Interviewer: The target is the human pituitary adenylate cyclase-activating polypeptide type I receptor: MGSMAHSDGIFKKEQAMCLEKIQRANELMGFNDSSPGCPGMWDNITCWKPAHVGEMVLVSCPELFRIFNPDQDMGVVSRNCTEDGWSEPFPHYFDACGFDEYESET

The starting binder is a nanobody, with each chain numbered sequentially: QVQLVESGGGLVQPGGSLRLSCAASGFTFTDHVMNWYRQVPGQGLEWVTSITPDGIAQYADSVKGRFTVSRDNPKSTVSLQMNSLKPEDTGVYYCMASDIKAPFNDHWGQGTQVTVSS

The predicted pose of the binder on its target:
């Protein structure tokens, strides 16, 4: 019963919740002359909050990964906010969480 | 009850040093990236530095080489050593905890004033 289609549906709900959180965060930051530098972003797995240039943001692996490995410490993924925008995740999700990014556009 | 309490601010001459401290309680300290921000009067909030639970630090270009962040996980404290202070470092310094498991759930302290003036 646990198919890719089921996991994909969970991520689409997470995407909608993330986009709402990002919209609110961007509206709050948009009223401040101190722009964050990197806008909030949904990367198909993680909801990244807005950040300043130079900041490194850390997020633990999604709760779904914890279900697969309940006795293991949750992995952590980081991204740097650069002058050119967000870096790629480090480590890559497979290395950090044991899970490649789901590809909703494929 | 979440609390972040900054201390160590004050008046110092240019070229001087200060050490800020932030005592944390009410949350799992090692689940959080600890941050220092500052607000200069009449300007927006500026990110200064961050330190991960395992001690990896990042710094804004304006403070790199002069400021050093550290954390003591058993004591739930984060410190900011500020050397070679300049008048432009003047502002209110805030400690902020960012939960890596709930990244939009930030906890902010009340701030401590740093004034660099001759």
């Amino acid at each position: 019963m646990g198919s890719m289609a089921h996991s994909d549906g969970i991520f689409k709900k997470e995407q909608a919740m993330c986009l709402e959180k990002i919209q609110r965060a961007n509206e709050l930051m948009g009223f401040n002359d101190s722009s964050p530098g990197c806008p909030g972003m949904w990367d198909n797995i993680t909801c990244w909050k807005p950040a300043h240039v130079g900041e490194m943001v850390l997020v633990s692996c999604p709760e779904l990964f914890r279900i697969f490995n309940p006795d293991q410490d949750m992995g952590v993924v980081s991204r740097n906010c650069t002058e050119d925008g967000w870096s790629e995740p480090f480590p890559h999700y497979f290395d950090a969480c044991g899970f490649d990014e789901y590809e909703s556009e494929t | 009850q979440v609390q972040l309490v900054e201390s160590g601010g004050g008046l110092v001459q240019p070229g001087g040093s200060l050490r800020l401290s932030c005592a944390a309680s009410g949350f799992t300290f090692t689940d959080h990236v600890m941050n220092w921000y500052r607000q200069v009067p009449g300007q927006g909030l500026e990110w200064v530095t961050s330190i991960t639970p395992d001690g990896i630090a990042q710094y804004a270009d304006s403070v790199k080489g002069r400021f050093t962040v550290s954390r003591d996980n058993p004591k739930s404290t984060v410190s900011l050593q500020m050397n070679s202070l300049k008048p432009e470092d003047t502002g209110v310094y805030y400690c902020m905890a960012s939960d890596i498991k709930a990244p939009f759930n930030d906890h902010w302290g009340q701030g401590t004033q740093v004034t660099v003036s001759s």

Designer: All structures and changes in binding described here are predictions, not measurements.

Interviewer: The first trial swaps the binder's T to Y at position 52 and A to P at position 102. What happens?

Designer: The pair is predicted to destabilize the complex greatly. T52, in CDR2, rests against the target's L58, while A102, in CDR3, has no lasting contact. The variant cannot be placed reliably, so contacts don't explain the result.

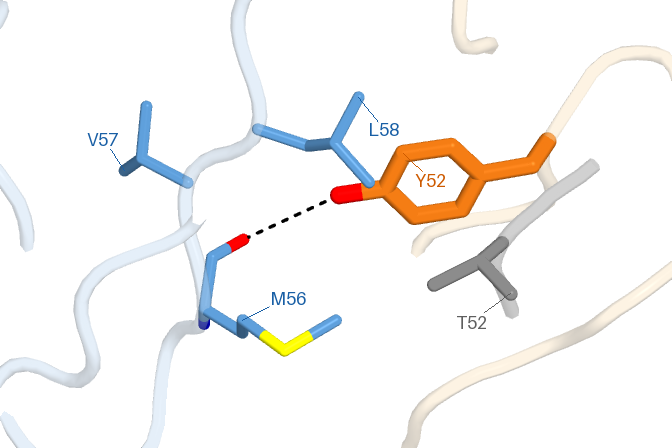
T to Y at position 52 near target M56, V57 and L58, with the old side chain gray, the new one orange and target residues blue. In every panel, a dashed line is a polar contact in that particular model; some don't hold up in repeat predictions, and the text doesn't count them.

Interviewer: What about N to T at position 35, I to L at position 56 and D to Y at position 106?

Designer: That ranks lower than the start. The first two swaps give up faint contacts with target E55 and M56. In CDR3, tyrosine lies against target K49 but cannot keep aspartate's salt bridge, and the binder's S98 loses its hydrogen bond to that lysine. Those polar losses may be the cost.

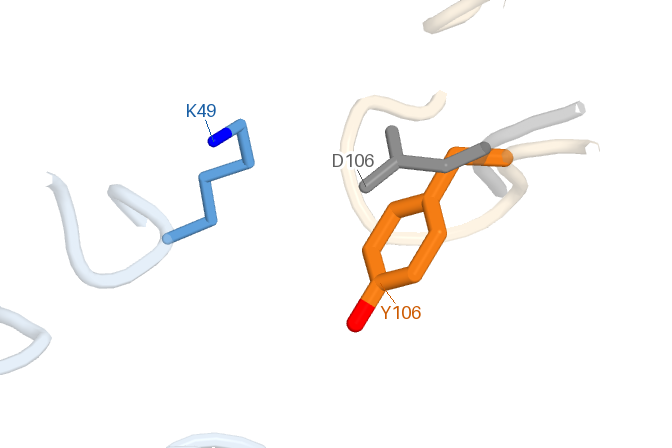
D to Y at position 106 beside target K49.

Interviewer: And I to V at position 56, again with D to Y at position 106?

Designer: The calculation strongly disfavors it. Valine shortens a CDR2 side chain that only grazes target M56, and tyrosine again removes the charge facing K49. With no dependable pose, it is unclear why this fares worse than the previous combination.

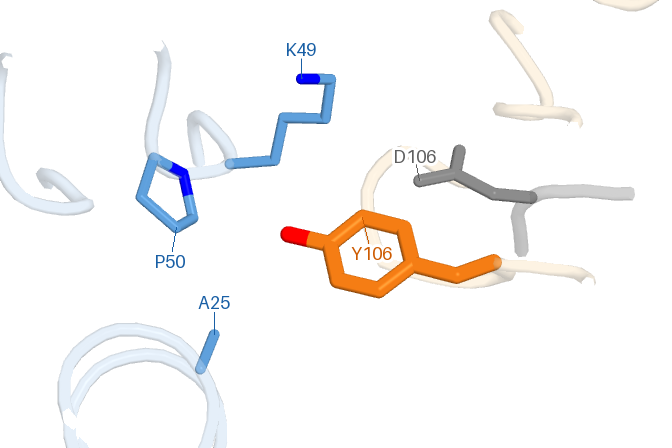
D to Y at position 106 with target A25, K49 and P50.

Interviewer: Next come K to I at position 101, F to K at position 104 and D to W at position 106.

Designer: These CDR3 swaps rank lower, and the pose shifts. The original F104 nestles between the target's helix, at K21, I22 and A25, and its loop, at C47 through K49. Lysine instead forms a salt bridge with target E14, while W106 takes over much of the phenylalanine's site. I101 reaches target M74. The new contacts apparently don't repay the rearrangement, which costs both polar links from positions 98 and 106 to K49.

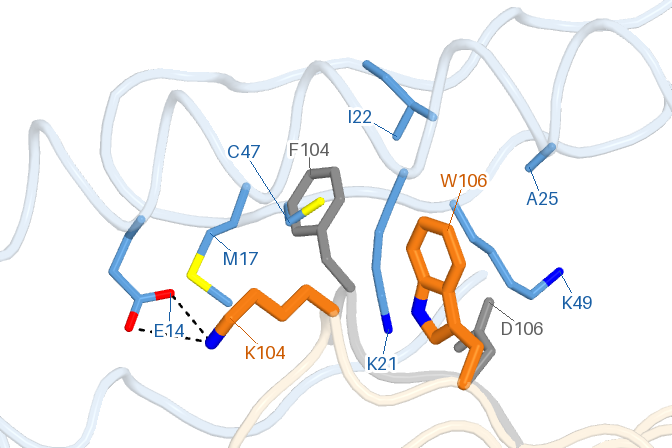
F to K at position 104 and D to W at position 106, with the old binder laid onto the new pose, near target E14, K21, I22, C47 and K49.

Interviewer: How about V to L at position 33, T to D at position 52 and F to V at position 104?

Designer: A large destabilization is predicted. V33, in CDR1, and T52 both touch target L58, which may tolerate extra bulk or a charge poorly. Valine could also underfill the F104 pocket. These are inferences, since no credible pose emerges.

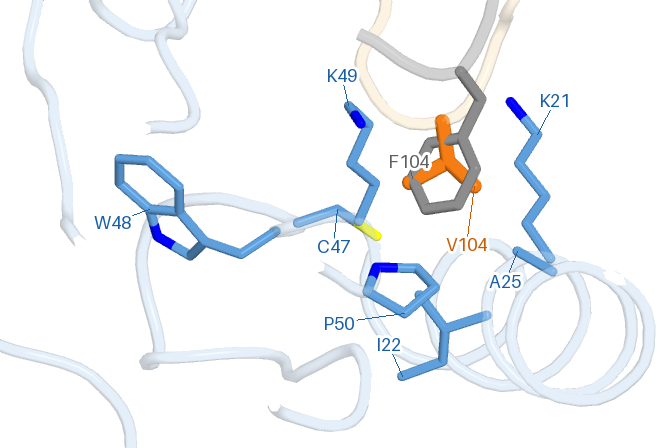
F to V at position 104 among target K21, I22, A25, C47, W48 and K49.

Interviewer: What of I to E at position 100, F to W at position 104 and D to S at position 106?

Designer: The variant ranks far lower, and its placement is uncertain. The original I100 lies along the target strand from L58 to S60, hydrogen bonding to S60 through its backbone. Glutamate brings charge to that largely nonpolar patch, tryptophan may crowd the pocket, and serine cannot form the K49 salt bridge. Any of these could matter.

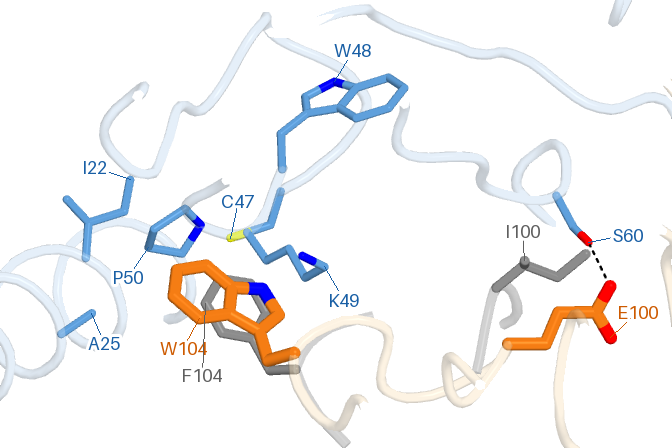
F to W at position 104 and I to E at position 100, with target I22, A25, W48, K49 and S60.

Interviewer: Suppose the swaps are I to G at position 56 and F to R at position 104.

Designer: They are heavily disfavored, leaving no trustworthy pose. The binder's I56 makes little contact, so I suspect the arginine, whose charge would sit near target K21 and K49. Glycine might also loosen CDR2.

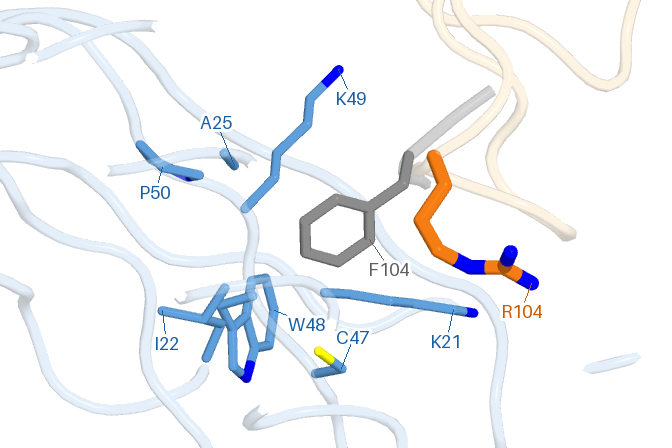
F to R at position 104, laid onto the earlier design's pose, among target K21, I22, A25, C47 and K49.

Interviewer: And N to D at position 35 with S to R at position 98?

Designer: That ranks much lower too. The binder's N35 brushes target E55, and S98 hydrogen bonds to target K49. Each swap would put like charges together, so repulsion is plausible, though there is no reliable structure to confirm it.

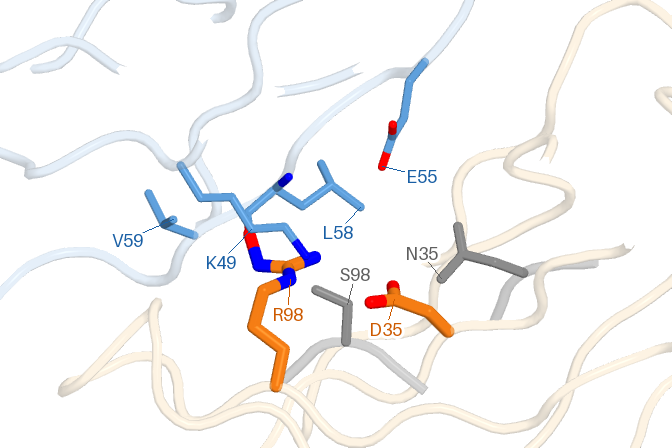
S to R at position 98 and N to D at position 35, with target K49, E55, L58 and V59.

Interviewer: Now take Q to R at position 58, A to P at position 102 and D to E at position 106.

Designer: This set is predicted to stabilize the complex and becomes the running best. In CDR2, the longer arginine keeps glutamine's contact with target M56 and adds a hydrogen bond to N80. P102 meets target V59 and may stiffen CDR3, while the binder's F104 backbone and N105 gain hydrogen bonds to target K21. E106 only skims K49, so that salt bridge appears dispensable here. No swap can take the credit alone.

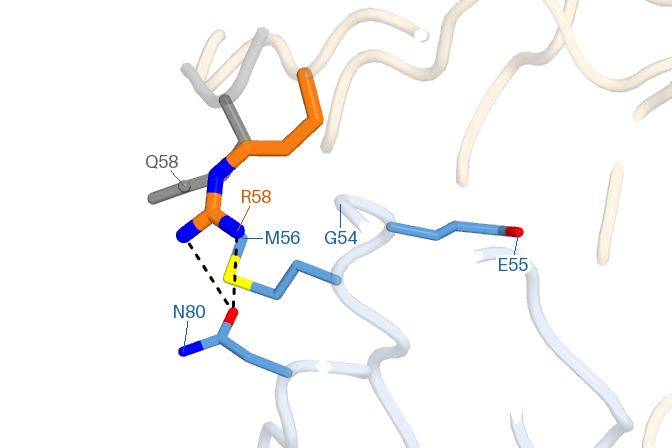
Q to R at position 58 with target G54, E55, M56 and N80.

Interviewer: From there, what about R to H at position 58, P to Q at position 103 and F to Q at position 104?

Designer: They rank far below the running best. Histidine keeps target M56 but loses N80. In CDR3, Q103 trades proline's packing against target M17, K21 and C47 for a backbone hydrogen bond to K21. Q104 bonds to the C47 backbone but leaves I22 and W48. Polar bonds seem a poor substitute for that nonpolar burial.

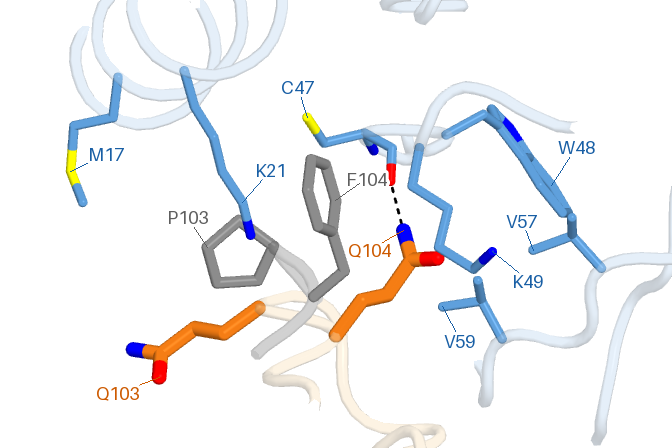
F to Q at position 104 and P to Q at position 103, with target M17, K21, C47, W48 and K49.

Interviewer: And K to S at position 101 with P to F at position 103?

Designer: The calculation disfavors the pair. Position 101 stays marginal near target S60. F103 reaches E14 and C18 on the target helix but gives up K21, and the binder's P102 exchanges its V59 contact for a backbone bond with C47. The contacts offer no clear reason for the drop.

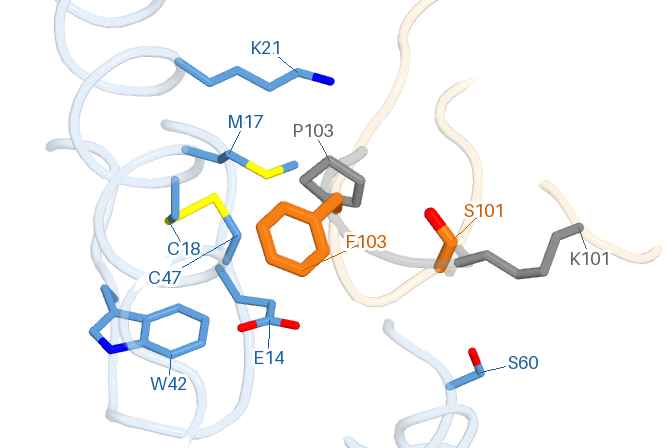
P to F at position 103 and K to S at position 101, with target E14, M17, C18, C47 and S60.

Interviewer: What does T to Y at position 52 do alongside N to D at position 105?

Designer: It ranks higher, and both swaps join the running best. Tyrosine keeps target L58, spreads onto M56 and hydrogen bonds to its backbone, suiting an exposed strand. In CDR3, D105 turns a hydrogen bond with target K21 into a salt bridge. The binder's R58 also gains the G54 backbone. Y52 and P102, so disfavored in the first trial, now coexist, which suggests their surroundings matter.

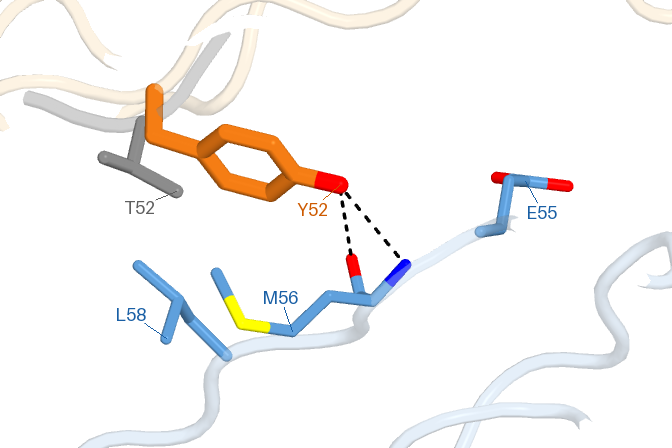
T to Y at position 52 with target E55, M56 and L58.

Interviewer: On that background, how do K to S at position 101 and P to F at position 103 fare?

Designer: The ranking is essentially unchanged, so neither is kept. S101 remains peripheral, and F103 contacts target E14, C18, W42 and C47, leaving M17 and K21. The binder's framework L45 gains backbone bonds with target L28 and G30, but the D105 salt bridge disappears. Gains and losses may cancel.

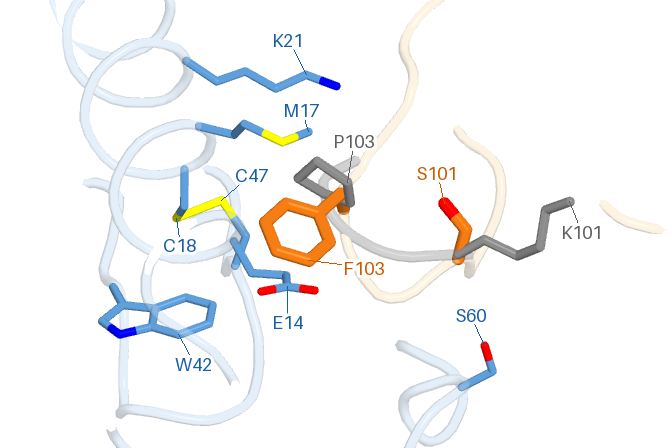
P to F at position 103 and K to S at position 101, with target E14, C18, W42, C47 and S60.

Interviewer: What about N to K at position 35 and I to F at position 100?

Designer: Together they are predicted to destabilize the complex, even though K35 forms a salt bridge with target E55. F100 keeps L58 and the backbone pairing with S60, but loses another hydrogen bond to S60. The binder's V33 slips off target L58, and F104 off W48. Perhaps the added bulk disturbs the fit.

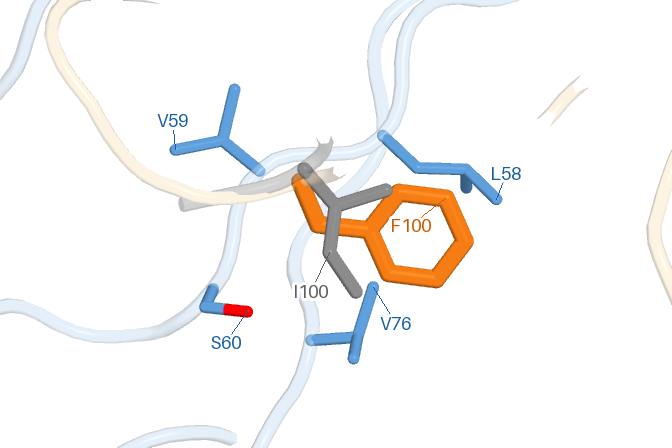
I to F at position 100 with target L58, V59, S60 and V76.

Interviewer: And S to D at position 98 with P to F at position 103?

Designer: This pair is favored and carried into the running best. D98 has less contact with target K49 than serine does, though its charge is complementary. F103 now keeps proline's partners, target M17, K21 and C47, and adds C18. The binder's L45 settles against target L28 and M29, while the D105 salt bridge goes. Fuller helix coverage may help, but neither swap is tested alone.

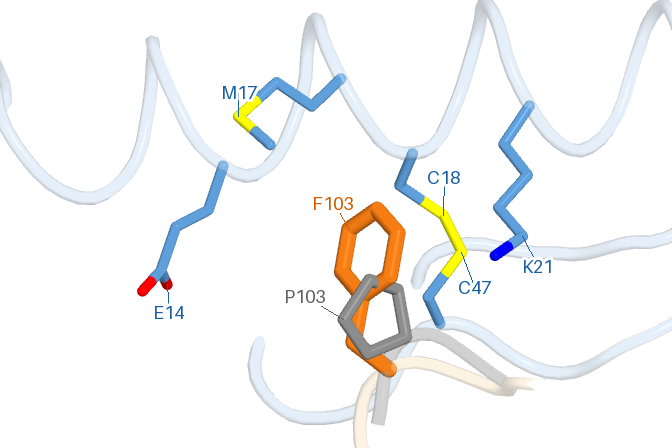
P to F at position 103 with target E14, M17, C18, K21 and C47.

Interviewer: What happens with R to H at position 58, I to T at position 100 and F to P at position 104?

Designer: The ranking falls steeply, with no convincing pose. Histidine probably lacks arginine's reach to target G54 and N80, threonine offers L58 less nonpolar surface, and proline removes both the pocket-filling ring and the backbone's hydrogen bond donor.

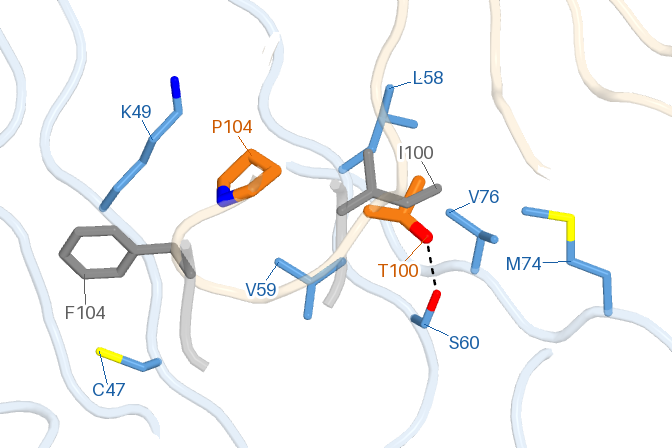
I to T at position 100 and F to P at position 104, with target C47, K49, L58, V59 and S60.

Interviewer: Which design is best overall?

Designer: The one carrying Y52, R58, D98, P102, F103, D105 and E106. It ranks far above the start, with a confidently predicted interface: QVQLVESGGGLVQPGGSLRLSCAASGFTFTDHVMNWYRQVPGQGLEWVTSIYPDGIARYADSVKGRFTVSRDNPKSTVSLQMNSLKPEDTGVYYCMADDIKPFFDEHWGQGTQVTVSS

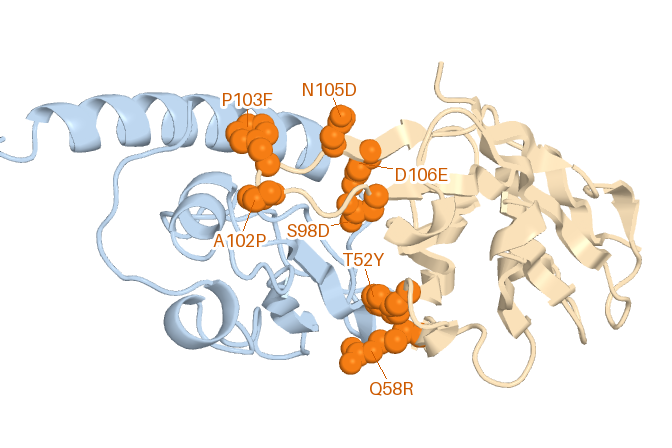
The whole final complex, with the target pale blue, the binder pale orange and side chains that differ from the start as orange spheres.

Interviewer: So what does this target want from a binder?

Designer: The predictions favor phenylalanine at binder position 104, between the target's helix and its C47 to K49 loop, and isoleucine at 100, against L58 with its backbone paired to S60. Every variant replacing either ranks lower, though always with other swaps present. Proline at 102 fits beside the target's C47 and P62, and phenylalanine at 103 can cover the helix, depending on context.

Along the target's G54 to L58 strand, the favored design offers V33, Y52 and R58, the latter two combining packing with hydrogen bonds. Its framework adds Y37 and W47 near target E55, and L45 against L28 and M29.

The calculations argue against charged, polar or resized replacements at 104, and hint that like charges facing target K49 or E55 are best avoided. A new salt bridge does not guarantee a gain: preserving nonpolar packing and backbone pairing appears to matter more.